# Redesigning a minibinder against archease

The target is archease from Natronococcus sp. AD5: MSYTILDHPADVKFRTTGTTLEEAFANVVCAVANIVESENIIDQRDESSLQREIQIEAESREALLFDFLDQLILLQDLEDAVVSHAEDLTIVETENNTYTLLATIVIRPIPSGKAFLDVKAPTYSEMRIESNDEWILDAVLDI

The starting minibinder: QSLEYDMRRVRAIIRYLRNLRHQVIRENPGNEEVIRAAFREDFRMFYKLLVFLAERRARDAQQ

The two are predicted to dock like this:
Amino acid sequence: MSYTILDHPADVKFRTTGTTLEEAFANVVCAVANIVESENIIDQRDESSLQREIQIEAESREALLFDFLDQLILLQDLEDAVVSHAEDLTIVETENNTYTLLATIVIRPIPSGKAFLDVKAPTYSEMRIESNDEWILDAVLDI
Amino acid sequence: QSLEYDMRRVRAIIRYLRNLRHQVIRENPGNEEVIRAAFREDFRMFYKLLVFLAERRARDAQQ
Repeated sequence: MSYTILDHPADVKFRTTGTTLEEAFANVVCAVANIVESENIIDQRDESSLQREIQIEAESREALLFDFLDQLILLQDLEDAVVSHAEDLTIVETENNTYTLLATIVIRPIPSGKAFLDVKAPTYSEMRIESNDEWILDAVLDI
Repeated sequence: QSLEYDMRRVRAIIRYLRNLRHQVIRENPGNEEVIRAAFREDFRMFYKLLVFLAERRARDAQQ
């Protein structure tokens, strides 16, 4: 029996900012798009884009971010597409510290013959959400 | 079994099916767009069914 352990990129960390939490969350979609597009050239002005609405409820900002990232990856897997950006993203904090996120996610089908970087899952590792002069979101994706 | 646990299994199933679709595309050069189009709606409907069943199972376990 023989084997070799190979090096491979397992994680990518990104940071988004925003003057509002909604802006910082909307920029997460652009960050994911950029991570995927760094391995592929995809024209974001392609008129073949599709829109998908999402709704997420969570009991913390961190859980909301994790679930948001998970929904983005799910859309890519289900639709065989790459996320592009968010539209009309809103976050409402209700009583009992429950957060509700609503957004329209624009996705673009993967063009014929193109490969893209596979993003497997979000993680809680090194996740950070802070509000000082602006909102800062850090997260790690397992690739 | 908890809903969270079932949902992780649902995600694993969807990821498996997505990888299978890519394998079918690789094995059938020249048919990529037809294969992608043929399965896109089916994957969405199948995901919705799996979520419905996981949620039903979680509710039934609470009774």

All structures and binding effects described here were predicted by computation, and none was measured.

1. H22R with R40A improved predicted binding. On the binder's first helix, H22 had only grazed the target's D80, whereas the longer, positively charged R22 formed a salt bridge with it and rested against target F116. On the second helix, A40 gave up a hydrogen bond to the backbone of target E79, while the unchanged R57 gained a salt bridge with target D67. The new charge pairs plausibly outweighed the loss, and both substitutions were kept.

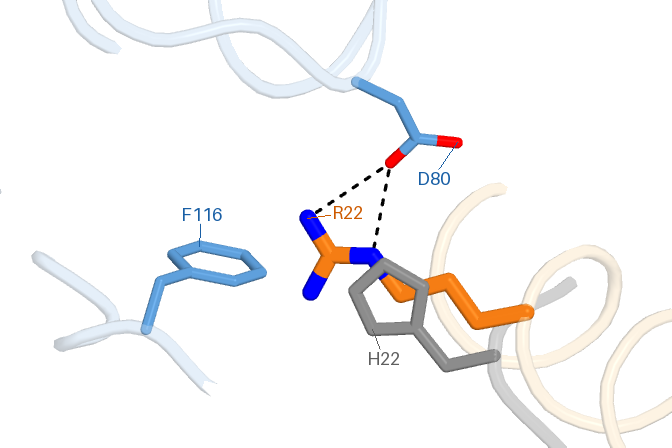
H22R beside target D80 and F116, with the old side chain gray, the new one orange and target residues blue. Dashes in these pictures mark polar contacts in a single prediction; some don't hold up in repeat predictions, and the text doesn't count them.

2. R11G, R22K, Y47D and A61D together were strongly disfavored by the calculation, which found no reliable placement for the binder. Glycine removed R11's salt bridge with target D77 and may have loosened the helix. Aspartate put a charge where Y47 had covered the target's nonpolar L74 and L78. Either could have mattered more than the conservative R22K.

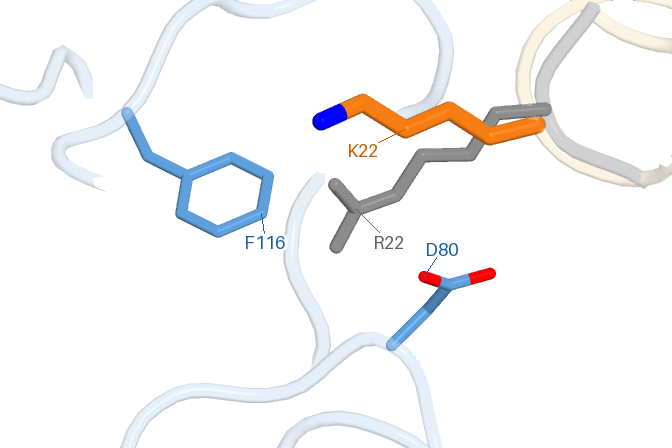
R22K overlaid on the earlier pose, with target D80 and F116.

3. The R22Y, A61Y mutant fell far below the best design so far in silico, and its docking was uncertain. Tyrosine could not replace R22's charge pairing with target D80. It also added considerable bulk at binder position 61, where alanine had just brushed target E59.

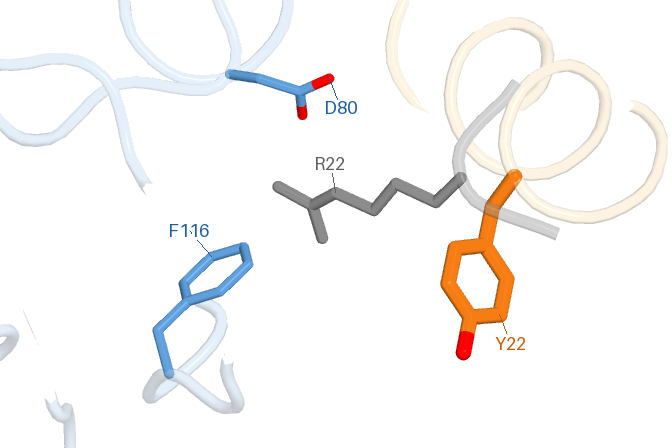
R22Y overlaid on the earlier pose, near target D80 and F116.

4. R18H with E32K made binding much less likely, by the model, and no convincing complex emerged. R18 had bridged to the target's D77 and D118, a job poorly suited to the shorter, mostly neutral histidine. E32K reversed the charge of a side chain that had hydrogen-bonded to target S112.

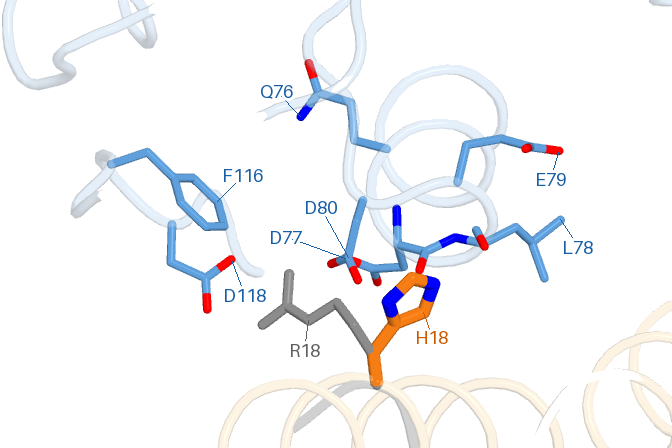
R18H on the earlier pose, among target Q76, D77, L78, E79, D80, F116 and D118.

5. With R22L and R36S, predicted binding dropped sharply and the binder had no well-defined position. These arginines, one on each helix, had both paired with target D80. Neither leucine nor serine carries a charge, so the mutant probably lost much of its hold on that acidic loop.

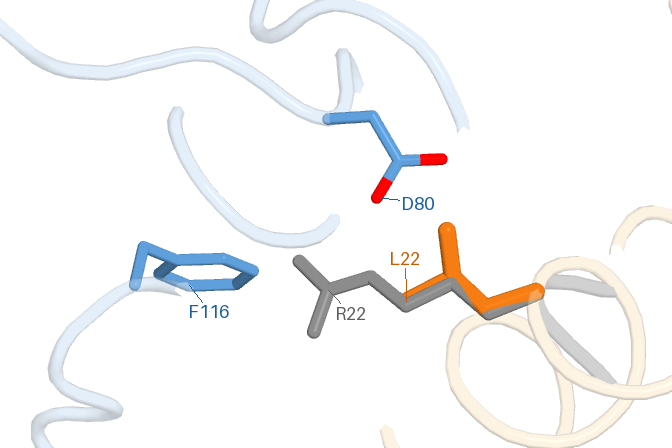
R22L superimposed on the earlier pose, with target D80 and F116.

6. Combining R18L, R22E, A37E and Y47E greatly reduced predicted binding and left the complex unresolved. Arginines that had paired with target D77, D118 and D80 were gone, and a glutamate replaced the ring lying against target L74 and L78. A37 had been out of contact. So much added negative charge was likely a poor match for this acidic surface.

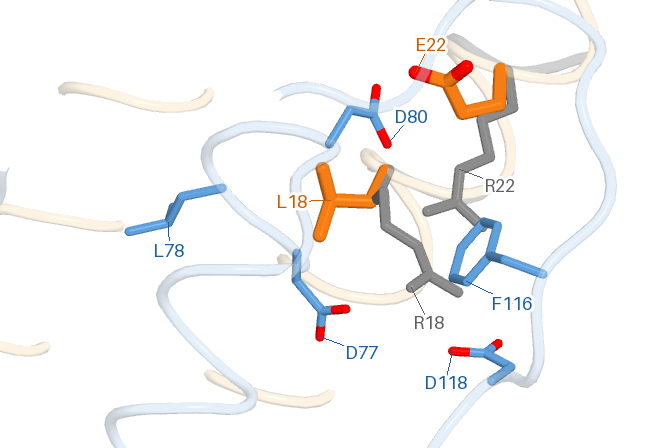
R18L and R22E on the earlier pose, with target D77, L78, D80, F116 and D118.

7. The R22I, L50Q mutant was predicted to bind far more weakly, and it docked differently. I22 only skimmed target K114 and A115, without the salt bridge to D80. The polar Q50 sat loosely by target A121, where L50 had made a nonpolar contact with L74. Losing an anchor on each helix may have let the binder shift.

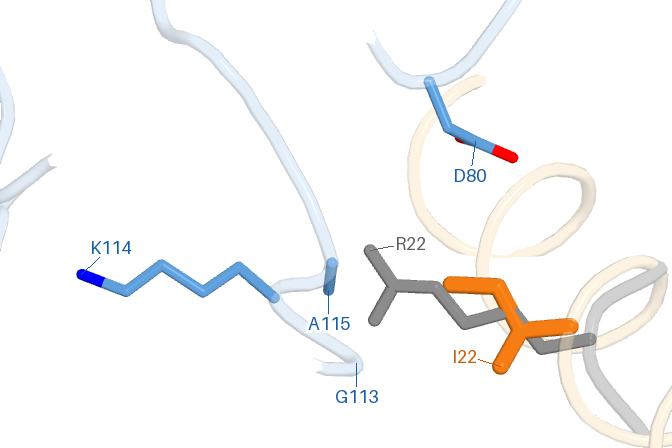
R22I with the old binder laid onto the new pose, near target D80, G113, K114 and A115.

8. R36Y, F43G and L50V together underperformed badly in silico, with no trustworthy binding mode. Tyrosine removed R36's charge from beside target D80. Glycine erased a ring that had lightly met target D77 and L78, and valine shortened the side chain reaching target L74. The second helix probably lost both grip and stability.

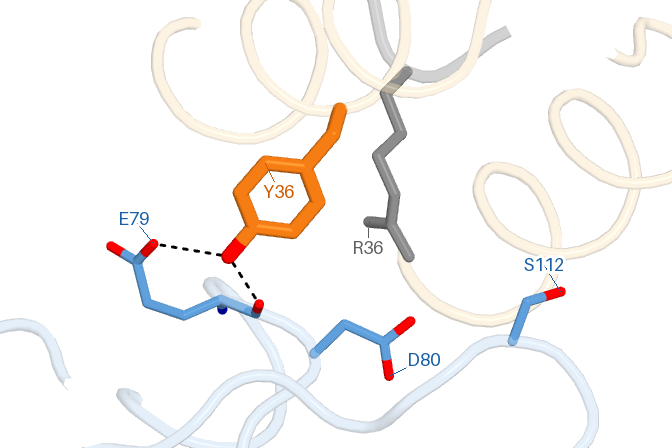
R36Y alongside target E79, D80 and S112.

9. The calculation favored M7L, N19D and Y47V, and this mutant became the best design so far. Binder positions 7 and 19 made no lasting contact before or after. V47 stayed against target L78 but no longer reached L74, while the binder's F43 settled onto L78. A smaller nonpolar residue may have let the helix sit more snugly, though the gain cannot be assigned to it alone.

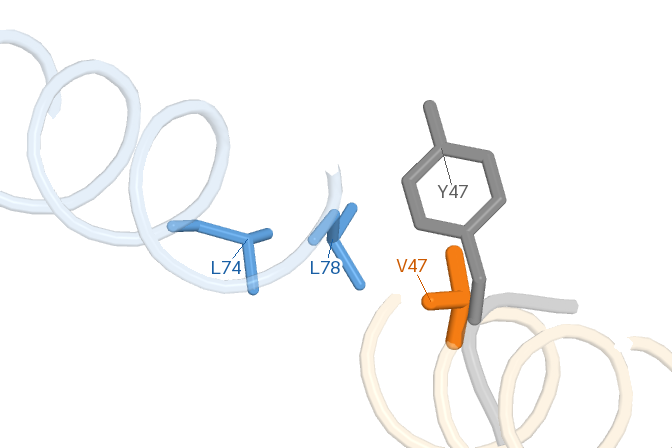
Y47V next to target L74 and L78.

10. R11D, I14L and R36H caused a large fall in predicted binding, and the model could not place the binder with confidence. R11 had paired with target D70 and D77, which would be expected to repel aspartate. H36 was unlikely to sustain the salt bridge to target D80, and L14 reshaped a nonpolar contact with target L74.

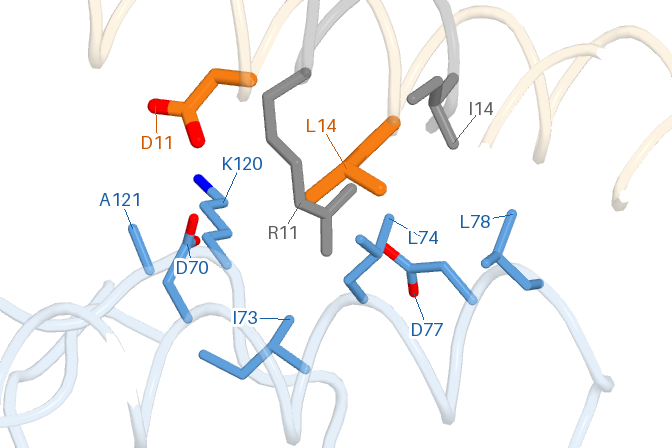
R11D and I14L on the earlier pose, with target D70, I73, L74, D77, L78, K120 and A121.

11. The L7M, D19N, V34A mutant was much less likely to bind, by the model. The restored M7 just reached target D70 and L74, while binder positions 19 and 34 stayed out of contact. The binder's R11 and L50 both lost their packing against target L74, but these modest shifts do not readily explain so large a drop.

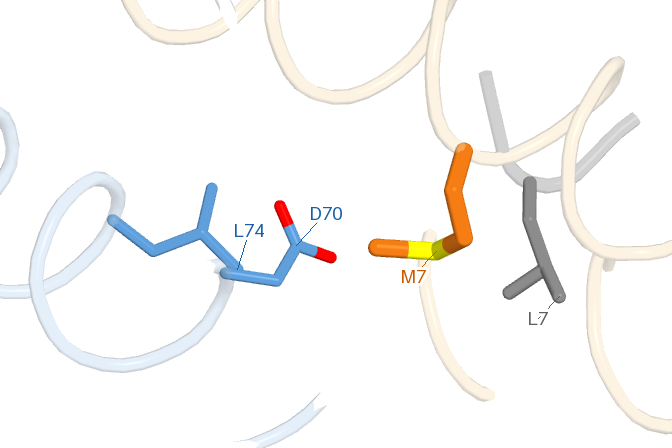
L7M near target D70 and L74.

12. R15E, R22E and F39L were heavily disfavored by the calculation, and the binder took up another position. R15 had paired with target D77 and D118 and hydrogen-bonded to the V119 backbone, but E15 held on to nothing. E22 ended up near the like-charged target D67, and binder position 39 remained off the interface. Charge repulsion was the likely cause.

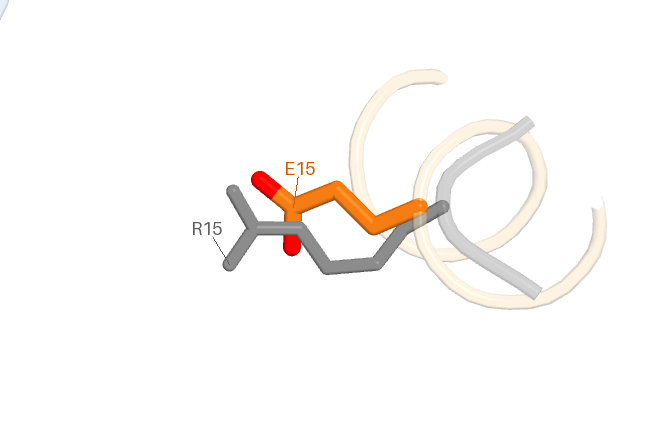
R15E with the old binder laid onto the new pose, with no target residue close enough to draw.

13. The mutant carrying I13A, V51D, A58L and D60E outperformed the best design so far in silico, and all four substitutions were carried forward. Only L58 engaged the target, lying across its E57, A58 and E59, which the alanine had not reached. The binder's R15 also gained contact with target K120. Leucine's added surface near the end of the second helix is a plausible, though unproven, source of the gain.

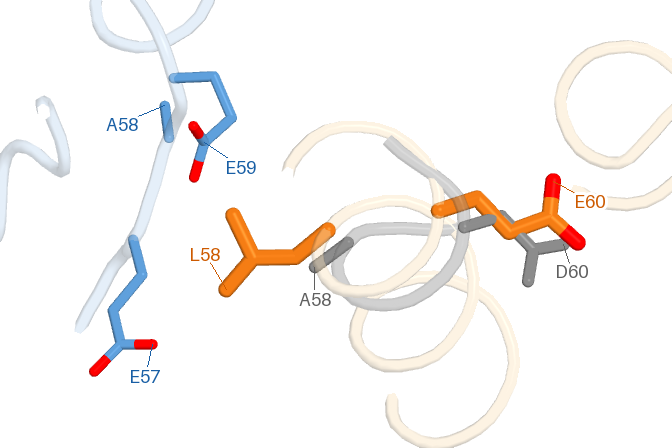
A58L and D60E with target E57, A58 and E59.

14. I14L with R18A reduced predicted binding. L14 touched target L74 and L78 only lightly, where isoleucine had sat firmly against L74. A18 still met target D77 but could not form salt bridges with it or D118. New contacts from the binder's R15 to the target K120 backbone and from R26 to target G113 apparently did not compensate.

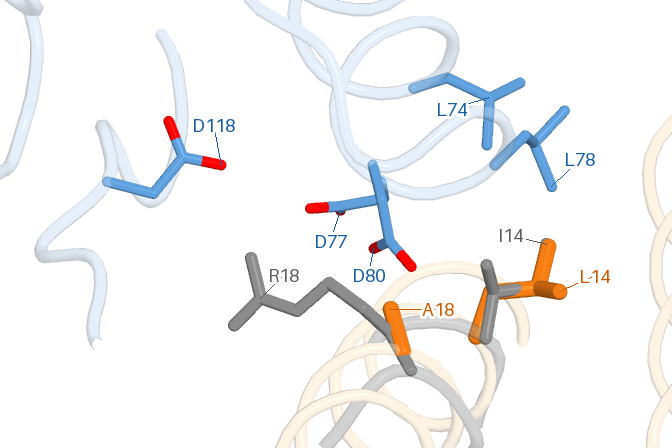
R18A and I14L among target L74, D77, L78, D80 and D118.

15. The I25L, A61L mutant was predicted to bind more weakly. L25 kept isoleucine's glancing contact with target S112 and added one with D80, while L61 lay against target E59 as alanine had. The contacts changed too little to explain the decline.

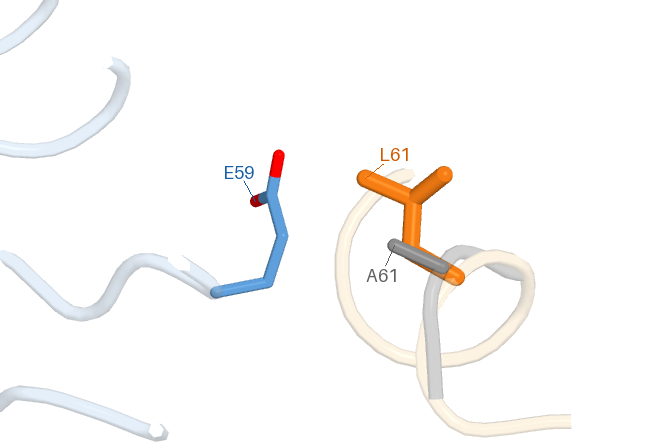
A61L beside target E59.

16. R11E, R21L and L58A together reduced predicted binding steeply and changed how the binder docked. E11 lay by target T123 and Y124, having lost arginine's pairing with D70 and D77. L21 met target L74, giving up the salt bridge to D80 and hydrogen bonds to the D77 and L78 backbone. The binder's A58 no longer touched the target. Weaker charge complementarity probably contributed to the move.

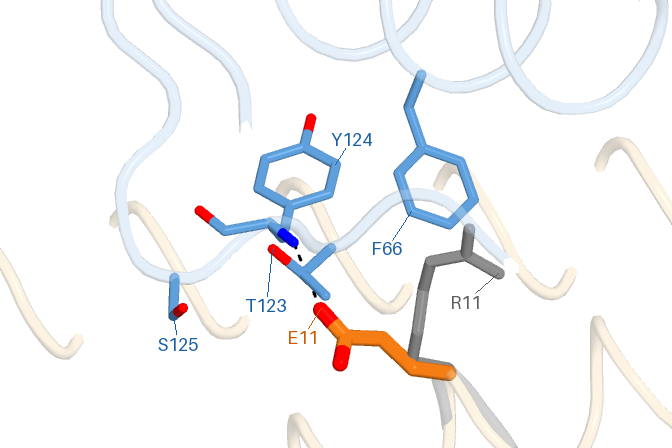
R11E with the old binder laid onto the new pose, near target F66, T123, Y124 and S125.

The best design overall was mutant 13, which carried M7L, I13A, N19D, H22R, R40A, Y47V, V51D, A58L and D60E. It far outperformed the starting design in silico, with a confidently predicted interface.

Its sequence: QSLEYDLRRVRAAIRYLRDLRRQVIRENPGNEEVIRAAFAEDFRMFVKLLDFLAERRLREAQQ

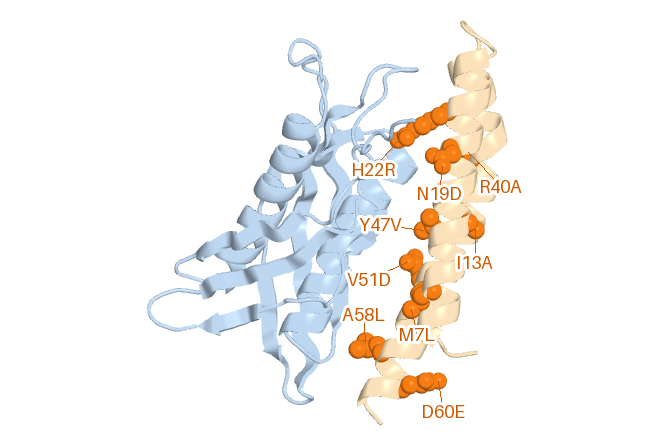
The whole final complex, with the target pale blue, the binder pale orange and side chains that differ from the start as orange spheres.

For this target, the predictions favor long, positively charged side chains facing its aspartates. Binder R11 pairs with target D70 and D77, R15 and R18 with D77 and D118, R21, R22 and R36 with D80, and R57 with D67. Arginine suits this surface because it can also hydrogen-bond to the backbone, as R11, R15 and R21 do.

The predictions also favor nonpolar cover for the target's leucines, with binder I14 and L50 on L74, and F43 and a compact V47 on L78. At the edges, binder L58, A61 and Q62 gather around target E59, and E32 hydrogen-bonds to target S112.

The changes to avoid, by the model, are removing or reversing the charge of those arginines and placing polar or acidic residues against the leucines. Acidic residues were tolerated away from the interface, at binder positions 19, 51 and 60. Because every mutant combined substitutions, these preferences are inferred from patterns across designs, and no residue's effect was isolated.